# An antibody Fv on a bacterial PH domain: side chains along a helix and a strand

## The starting pose

The target is a PH domain-containing protein from Bacteria, and the binder is an antibody Fv, with a heavy chain (HC) and a light chain (LC). No binder described here has been made or assayed; its structures and its binding effects are all computed. Residues are numbered sequentially along each chain.

Target sequence: MAKYERRLKGNFNELLDWLHRDITNGSVSVSYEDGSDITMGDVKMAVRVYERYSMAGSNRVSLNITLVGKEQEIFISAITSGGSQAVFFKINTIGEETFLELCRDSVENYILKRQ

Starting design: VH: EVQLVESGGGLIQPGGSLRLSCAASGLTFSIKTMSWVRQAPGKGLEWVSVIGLGDWTQYADSVKGRFTISRDNSKNTLYLQMNSLRAEDTAVYYCARYQLYEMSWGQGTLVTVSS VL: DIQMTQSPSSLSASVGDRVTITCQASQDILGNVNWYQQKPGKAPKLLIYDAINLHTGVPSRFSGSGSGTDFTFTISSLQPEDIATYYCQQLDKYPWTFGQGTRLEIK

In silico complex, binder last:
Amino acid sequence: MAKYERRLKGNFNELLDWLHRDITNGSVSVSYEDGSDITMGDVKMAVRVYERYSMAGSNRVSLNITLVGKEQEIFISAITSGGSQAVFFKINTIGEETFLELCRDSVENYILKRQ
Amino acid sequence: EVQLVESGGGLIQPGGSLRLSCAASGLTFSIKTMSWVRQAPGKGLEWVSVIGLGDWTQYADSVKGRFTISRDNSKNTLYLQMNSLRAEDTAVYYCARYQLYEMSWGQGTLVTVSS
Amino acid sequence: DIQMTQSPSSLSASVGDRVTITCQASQDILGNVNWYQQKPGKAPKLLIYDAINLHTGVPSRFSGSGSGTDFTFTISSLQPEDIATYYCQQLDKYPWTFGQGTRLEIK
């Protein structure tokens, strides 16, 4: 299991769309699975779940993205887990890190382009 | 863990050019967000440049127009092309990889600009 | 660019002392601060990330606090091996600027 968290300034819906585009276009084997959206007063929250799939089924890695926004402040938490049972070597750690790196690079590029 | 190794440093006269290289370990795909940080002898750390996803770049004002950051993903190598070198560019140059929750550094390569 | 103003520039303390180093950002950077230790001839080593989180393997005598513009790095009980220069770095906005450093010496 691997995690990326970041605080940034931005537009909530713009970042959400930016991430969705980058994650789904970043690999042919990525699918959008499900998500949720809620607004509670001036706080927005979005959850997006993605999966990288292998025909073998043993190489499945999931990515859960949670955005929380208030005004222009955004917090993102991205968490991955793998389906491999090779816990001793943590073989899915490489796949989890690669998936999170796609998310991290998308967020950092958003920051670069917006500033 | 990814290992970062800088090379290409040396002694050069003012006005000269050098290209620094930073190789990631040869069996692992290079990280998309990379930067250069320098440290003049006896001085503090100075951020120099970054390259991100989609080849977004940013430069410190002190090097803008003279230095160019680039990468070759097929060789897992980051470059810094340094033109019109000045005495004030004398420093140890570190490449850095932004990882999840941390920043990984190479060991540095010394550039000396002196007549 | 965001300036990080680090204080003090140098500090001398005895083993066992509590040491405090501060960084002030020229604008609100949320909690986007890292703290590094650098020993002579070595690359910097990450100690604290995201203002408050201890990096893996870092002794618990090191801590960080703050948000917004004012950040503090603390060594609760100074040890001989803590002789180094310490840097803060903001990661809110490119370029990821550093403080000027604090040289820490043992009396």
């Amino acid at each position: 299991m691997a995690k990326y968290e970041r605080r940034l300034k931005g537009n909530f819906n713009e970042l959400l769309d930016w991430l969705h585009r980058d994650i789904t276009n970043g690999s042919v084997s990525v699918s959008y699975e499900d998500g949720s959206d809620i607004t509670m007063g001036d706080v927005k929250m979005a959850v997006r779940v993605y999966e990288r799939y292998s025909m073998a089924g043993s190489n499945r890695v999931s990515l859960n993205i949670t955005l929380v926004g208030k005004e222009q402040e955004i917090f993102i938490s991205a968490i991955t887990s793998g389906g491999s049972q090779a816990v001793f070597f943590k073989i899915n750690t490489i796949g989890e890190e690669t998936f999170l790196e796609l998310c991290r690079d998308s967020v950092e590029n958003y920051i670069l382009k917006r500033q | 863990e990814v290992q970062l190794v800088e090379s290409g440093g040396g002694l050069i006269q003012p006005g000269g050019s050098l290209r620094l290289s930073c190789a990631a370990s040869g069996l692992t795909f290079s990280i998309k967000t990379m930067s250069w940080v320098r440290q003049a002898p006896g001085k503090g750390l100075e951020w120099v440049s970054v390259i991100g996803l989609g080849d977004w770049t940013q430069y410190a004002d002190s090097v803008k127009g003279r230095f160019t950051i680039s990468r070759d993903n097929s060789k897992n190598t980051l470059y810094l092309q340094m033109n019109s070198l000045r005495a004030e560019d004398t420093a140890v140059y570190y490449c850095a990889r932004y990882q999840l929750y941390e920043m990984s550094w190479g060991q540095g390569t010394l550039v000396t600009v002196s007549s | 660019d965001i300036q990080m103003t680090q204080s003090p520039s140098s500090l001398s303390a005895s083993v066992g002392d509590r040491v405090t180093i501060t960084c002030q950002a020229s604008q609100d950077i949320l909690g986007n601060v890292n703290w590094y230790q650098q020993k002579p001839g070595k690359a910097p080593k990450l100690l604290i990330y995201d203002a408050i989180n201890l990096h893996t393997g870092v002794p618990s005598r090191f801590s960080g606090s703050g948000s917004g513009t004012d950040f503090t790095f603390t060594i609760s009980s100074l040890q001989p091996e803590d002789i180094a220069t310490y840097y803060c770095q903001q990661l809110d906005k490119y370029p990821w600027t550093f403080g000027q450093g604090t040289r820490l010496e043992i009396k």

The Fv sits across two neighbouring surfaces of the target: a helix running from L100 to K113, and a strand near the N-terminus, from K3 to K9. HC lies mostly over the helix. Its T33 hydrogen-bonds to target D105, L53 reaches D105 and N109, W56 and Q58 pack on L112, and R97 forms a salt bridge with E101. HC L100 and Y101 extend towards the strand. LC covers the rest of it: L30 packs on R7, L8, K9 and E73, N32 bonds to R6 and R7, and D92 pairs with K9. LC Y94 returns to the helix at E108 and L112. The starting design is the first incumbent.

## Heavy-chain loops on the helix, light-chain loop on the strand

The first mutant carries HC W56L, in CDR-H2, and its modelled interaction gets stronger. W56 packs on target L112; L56 packs on L112 and on K113 beside it. HC Y101 loses its packing on K3 in exchange. A likely reason is that a compact aliphatic side chain suits this greasy spot better than a broad ring. W56L is carried forward, and the mutant becomes the incumbent.

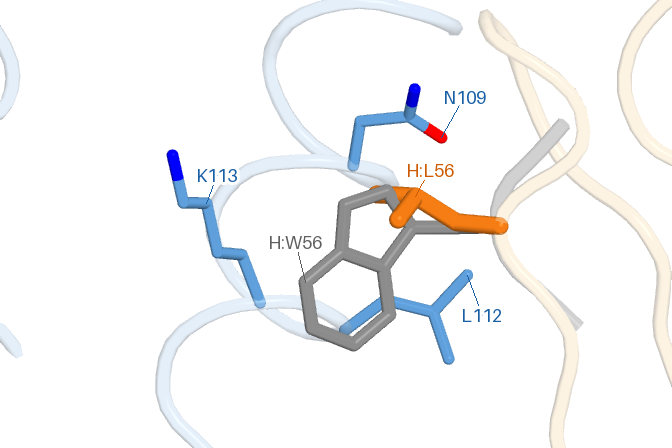
HC W56L beside target N109, L112 and K113, with the old side chain in gray, the new one in orange and the target's residues in blue. Only one of the repeated predictions is pictured each time, with dashes for its possible hydrogen bonds; the text goes by what most predictions agree on, which may be fewer bonds.

The next edit is HC L100W, in CDR-H3, and it is expected to make a weaker binder. In the incumbent, HC L100 packs on target Y4 and L100, bridging strand and helix. W100 gives up Y4 and packs on target L100 and E101. Two hydrogen bonds elsewhere also disappear, HC Q58 to Q115 and LC Y94 to E108. The indole is probably too bulky for this junction. The incumbent stays.

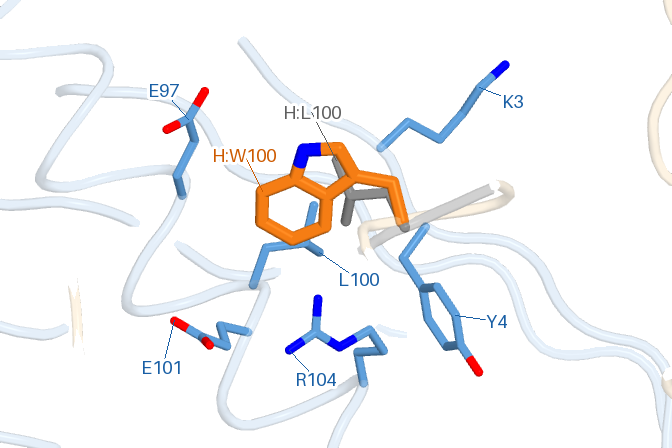
HC L100W with target K3, Y4, E97, L100, E101 and R104.

On the light chain, the edit L30S in CDR-L1 lowers the predicted affinity. L30 packs on target R7, L8, K9 and E73. S30 packs only on R7, though it hydrogen-bonds to K9 and E73. Nearby, LC D28 now lies close to E73, a like charge, and HC L100 loses its packing on Y4. The new polar contacts seem not to repay the lost apolar surface. The incumbent is unchanged.

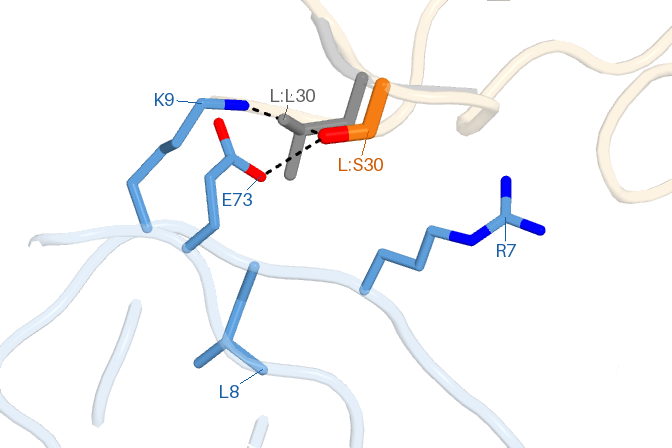
LC L30S with target R7, L8, K9 and E73.

HC position 56 is edited again, as L56F, and this is predicted to be severely damaging. L56 packs on target L112 and K113, but for F56 the model finds no dependable docked arrangement, so there are no new contacts to compare. Size alone cannot be the explanation, since the larger tryptophan of the starting design does dock here. The contacts leave the result unexplained, and L56 is retained.

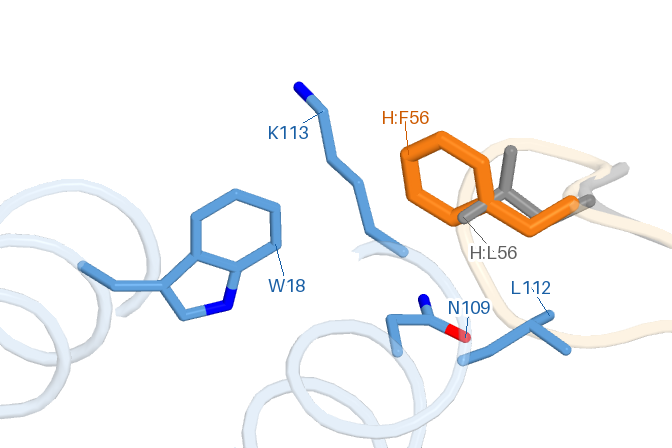
HC L56F with target W18, N109, L112 and K113.

HC L100V, a trimmed version of the CDR-H3 leucine, leaves computed binding about where it was. V100 keeps its packing on target L100 but no longer reaches Y4. HC Y101 now hydrogen-bonds to the backbone of K3 and packs on that residue, while HC Q58 loses its bond to Q115. The gains at Y101 may offset what the shorter side chain gives up. With no clear advance, the incumbent keeps L100.

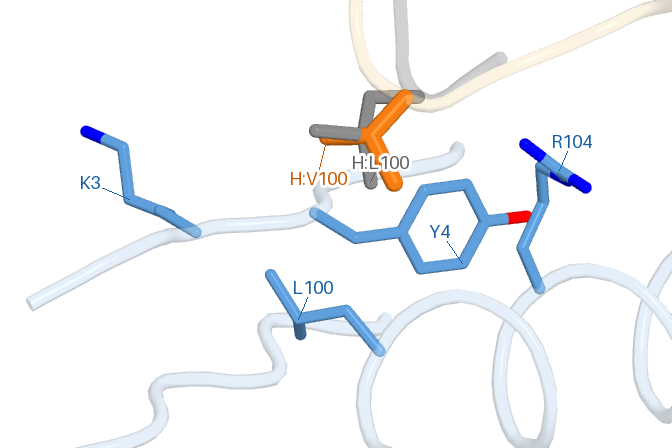
HC L100V with target K3, Y4, L100 and R104.

## Light-chain loops and the heavy-chain centre

LC N32V, in CDR-L1, is predicted to be heavily damaging. The N32 side chain hydrogen-bonds to target R6 and to the backbone of R7, and also packs on R7. With V32 no trustworthy pose emerges. Valine's side chain cannot hydrogen-bond, which plausibly leaves this polar stretch of strand unsatisfied. N32 stays in the incumbent.

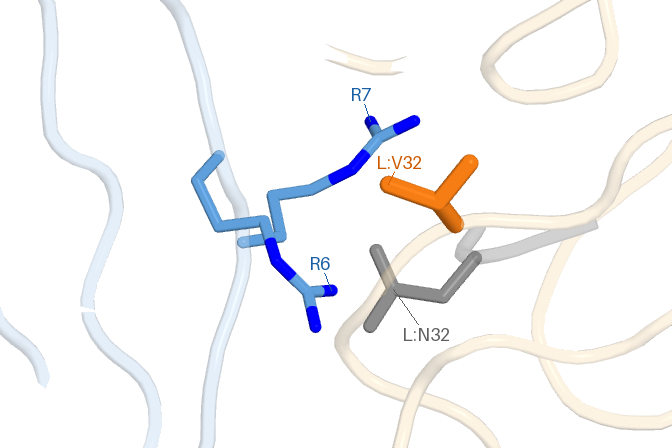
LC N32V, laid onto the earlier design's pose, with target R6 and R7.

Two edits arrive together in the next mutant, HC T33Y in CDR-H1 and HC Y101F in CDR-H3, and the pair is predicted to be tolerated, with no real change. T33 hydrogen-bonds to target D105. Y33 bonds instead to N109 and to the backbones of D105 and N109, and packs on D105, E108 and N109. Y101 has only a slight contact with K3, whereas F101 packs on K3 and Y4. Against this, LC Y94 loses its bond to E108 and HC K32 its packing on D105; HC Q58 now bonds to the backbone of Q115 rather than its side chain. The separate effects cannot be told apart, and neither edit is adopted.

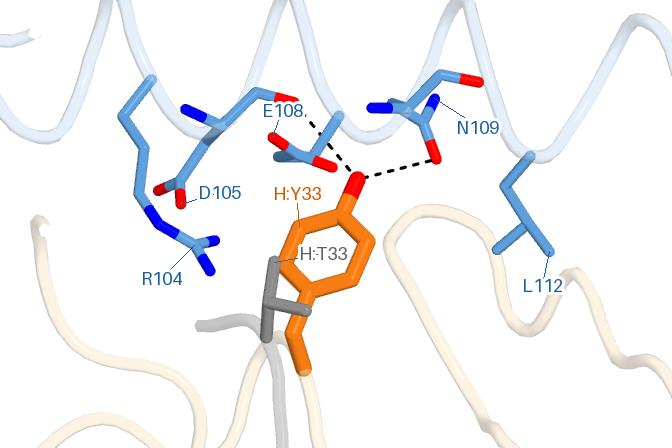
HC T33Y, from the mutant that also carries Y101F, with target R104, D105, E108, N109 and L112.

The mutant with LC I29G, again in CDR-L1, is expected to be a far weaker binder. I29 makes only a marginal contact with target K9, and G29 yields no reliable pose. So little direct contact does not account for so large a drop. Glycine has no side chain and makes a backbone more flexible, so the loop's shape may be what suffers. The incumbent holds.

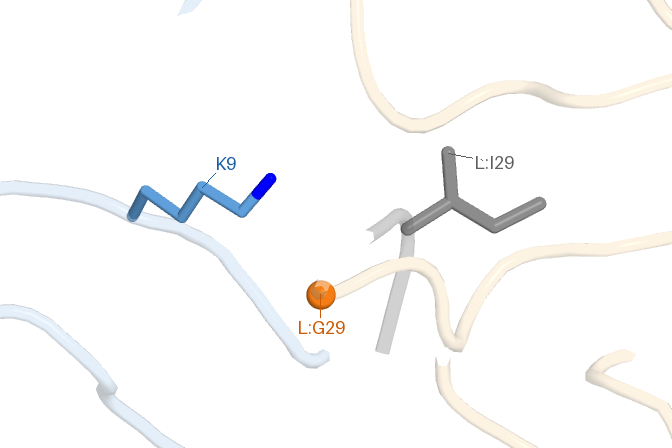
LC I29G, laid onto the earlier design's pose, with target K9.

Another paired mutant combines LC D50N, in CDR-L2, with LC Y94N, in CDR-L3, and computed binding goes down. D50 sits loosely near target E5 and R7; N50 hydrogen-bonds to the backbone of E5. Y94 bonds to E108, packs on I111, L112 and Q115, and makes a backbone hydrogen bond to Q115. N94 keeps that backbone bond and the packing on L112, and adds a side-chain bond to Q115, but loses E108 and I111. HC L53 also loses D105, and HC L100 loses Y4. The smaller residue at 94 may cost apolar contact, though the pairing prevents a firm assignment. Neither edit is kept.

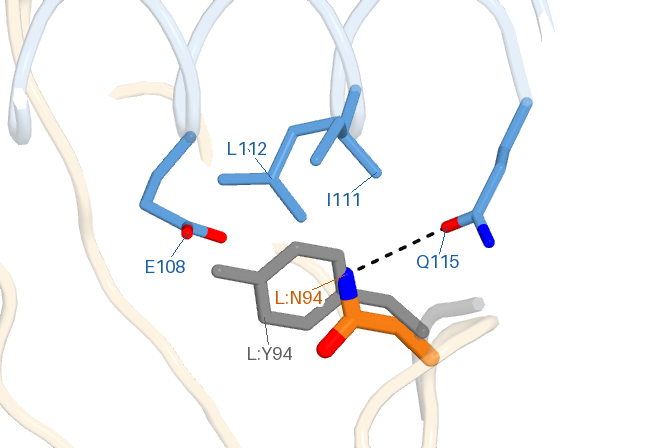
LC Y94N, from the mutant that also carries D50N, with target E108, I111, L112 and Q115.

HC T33K puts a lysine in CDR-H1, and the predicted affinity falls sharply. T33 hydrogen-bonds to target D105; K33 gives no pose that can be trusted. A positive charge might be expected to suit D105 and E108, so charge does not explain the loss, and there are no contacts that do. The incumbent keeps T33.

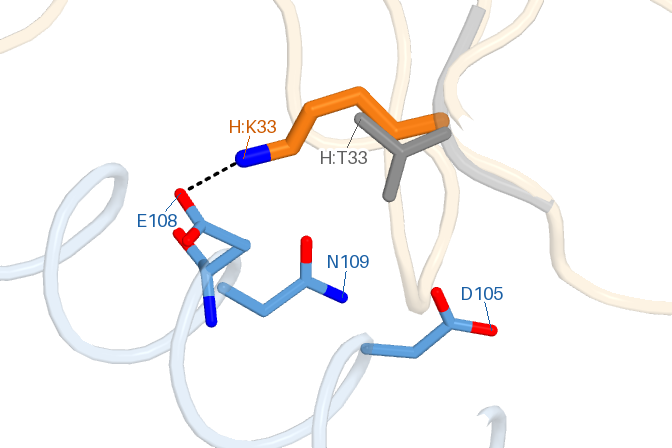
HC T33K with target D105, E108 and N109.

LC Y94F removes a single hydroxyl from the CDR-L3 tyrosine, and the modelled interaction gets much weaker. Y94 hydrogen-bonds to target E108 while packing on I111, L112 and Q115. F94 could in principle keep the packing but not the bond to E108, and the model offers no confident placement for it. Losing that polar group is the likeliest reason. Y94 remains.

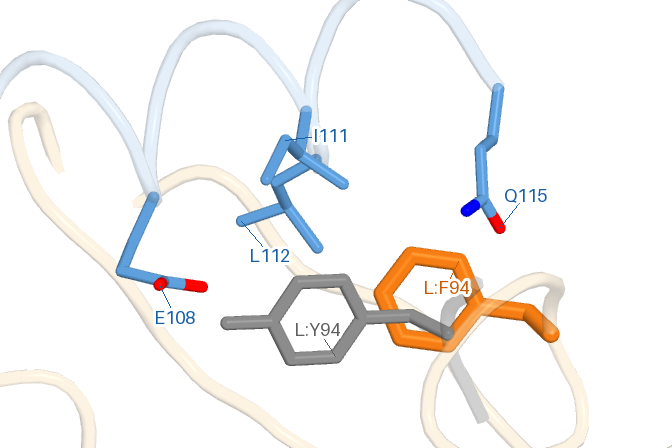
LC Y94F with target E108, I111, L112 and Q115.

## Heavy-chain contacts around D105, and the light chain at E108

HC L53S, in CDR-H2, and HC L100I, in CDR-H3, are made together, and computed binding hardly moves. L53 packs on target D105 and N109 and makes a backbone hydrogen bond to N109; S53 has just a side-chain bond to N109. I100 packs on Y4 and L100, as the leucine does, and also on R104. One edit may compensate for the other, but the mutant cannot show it. The incumbent is left as it was.

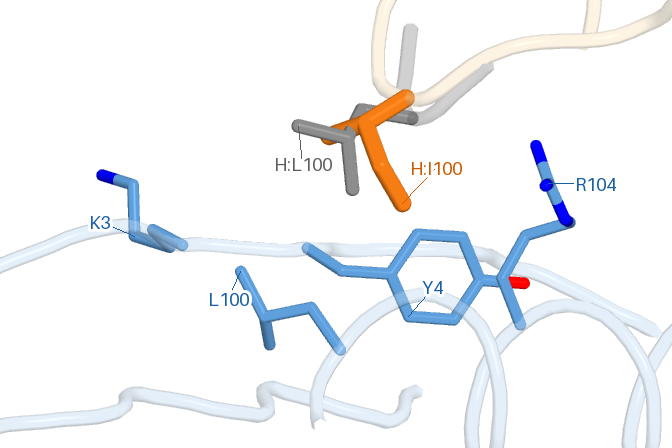
HC L100I, from the mutant that also carries L53S, with target K3, Y4, L100 and R104.

LC D28E and LC L30R, both in CDR-L1, form a mutant predicted to be badly damaging. D28 makes a backbone hydrogen bond to target K9, and L30 packs on R7, L8, K9 and E73. Neither replacement has a reliable pose. An arginine near R7 and K9 would bring like charges together, which may contribute, but the share of each edit is unknown. Both are dropped.

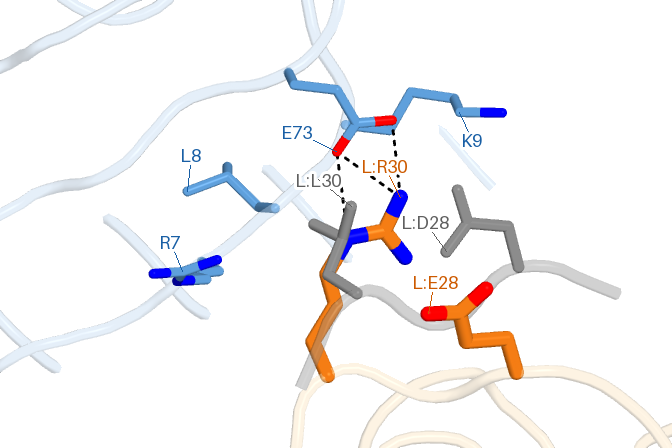
LC L30R and D28E with target R7, L8, K9 and E73.

HC F29I, in CDR-H1, is paired with HC L53M, in CDR-H2, and the mutant is expected to be a stronger binder. Position 29 has no steady contact with the target before or after. M53 keeps the backbone bond to target N109 and the packing on D105 and N109, and adds D22 and S106. HC R97 gains a salt bridge with D105 and HC L100 packs on E101, while HC K32 loses D105 and HC Q58 its bond to Q115. Methionine's longer side chain may explain the wider reach, but the gain belongs to the pair. Both edits enter the new incumbent.

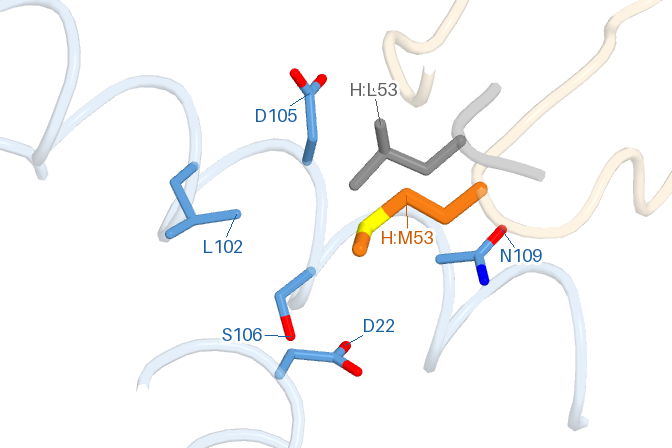
HC L53M, from the mutant that also carries F29I, with target D22, L102, D105, S106 and N109.

HC T33R returns to CDR-H1 and weakens the modelled interaction. T33 now bonds to target D105 through both backbone and side chain. R33 loses both bonds and packs on E108 instead. HC M53 drops D22 and S106, and HC R97 loses its salt bridge with E101. The larger side chain probably disturbs a closely packed centre. T33 stays.

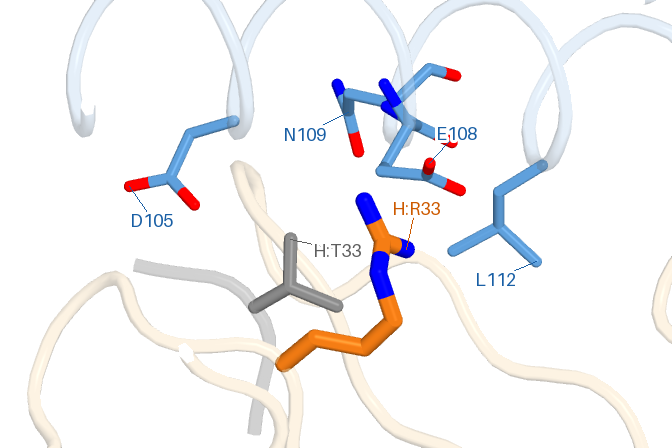
HC T33R with target D105, E108, N109 and L112.

With LC W96R, in CDR-L3, predicted affinity increases. W96 has only a slight contact with target E108; R96 forms a salt bridge with it, despite lying near the like-charged R6. The gain plausibly comes from pairing opposite charges where the tryptophan did little. W96R is carried forward.

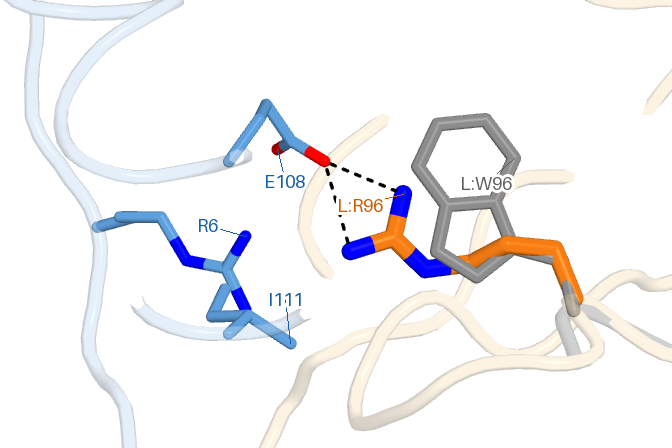
LC W96R with target R6, E108 and I111.

## The assembled interface

This last mutant is the overall best. It carries HC F29I, L53M and W56L with LC W96R, and is predicted to bind far more strongly than the starting design.

Best design: VH: EVQLVESGGGLIQPGGSLRLSCAASGLTISIKTMSWVRQAPGKGLEWVSVIGMGDLTQYADSVKGRFTISRDNSKNTLYLQMNSLRAEDTAVYYCARYQLYEMSWGQGTLVTVSS VL: DIQMTQSPSSLSASVGDRVTITCQASQDILGNVNWYQQKPGKAPKLLIYDAINLHTGVPSRFSGSGSGTDFTFTISSLQPEDIATYYCQQLDKYPRTFGQGTRLEIK

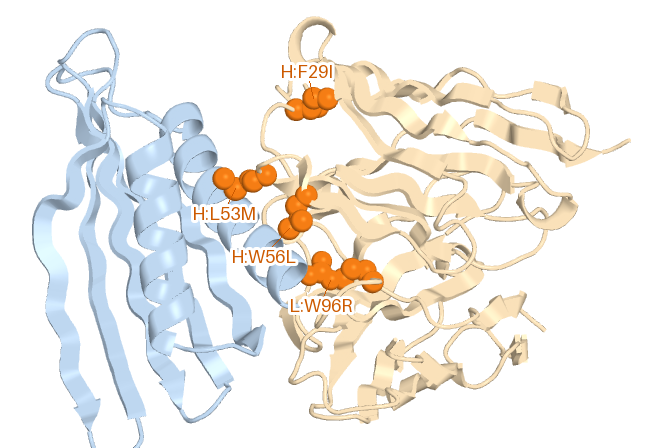
The whole final complex, with the target in pale blue, the binder in pale orange and the side chains that differ from the start as orange spheres.

## What this target wants from a binder

Along the helix, the predictions favor a compact aliphatic residue at HC 56, over target L112 and K113: leucine does better than tryptophan, and phenylalanine does far worse. At HC 100, leucine and valine come out alike, isoleucine is tolerated alongside L53S, and tryptophan is too much. At HC 53, methionine looks promising, but only in company with F29I.

The acidic residues E101, D105 and E108 invite positive charge, yet placement matters. HC R97 and LC R96 form salt bridges there, whereas lysine or arginine at HC 33 is predicted to be damaging. Threonine is the safer choice at that position; tyrosine is tolerated, though tested only with Y101F.

On the strand, the predictions favor an apolar residue at LC 30 and a hydrogen-bonding one at LC 32. LC 94 is best left as tyrosine, whose ring and hydroxyl both find partners. LC I29 also deserves to be kept: it scarcely meets the target, but replacing it with glycine is expected to cost a great deal.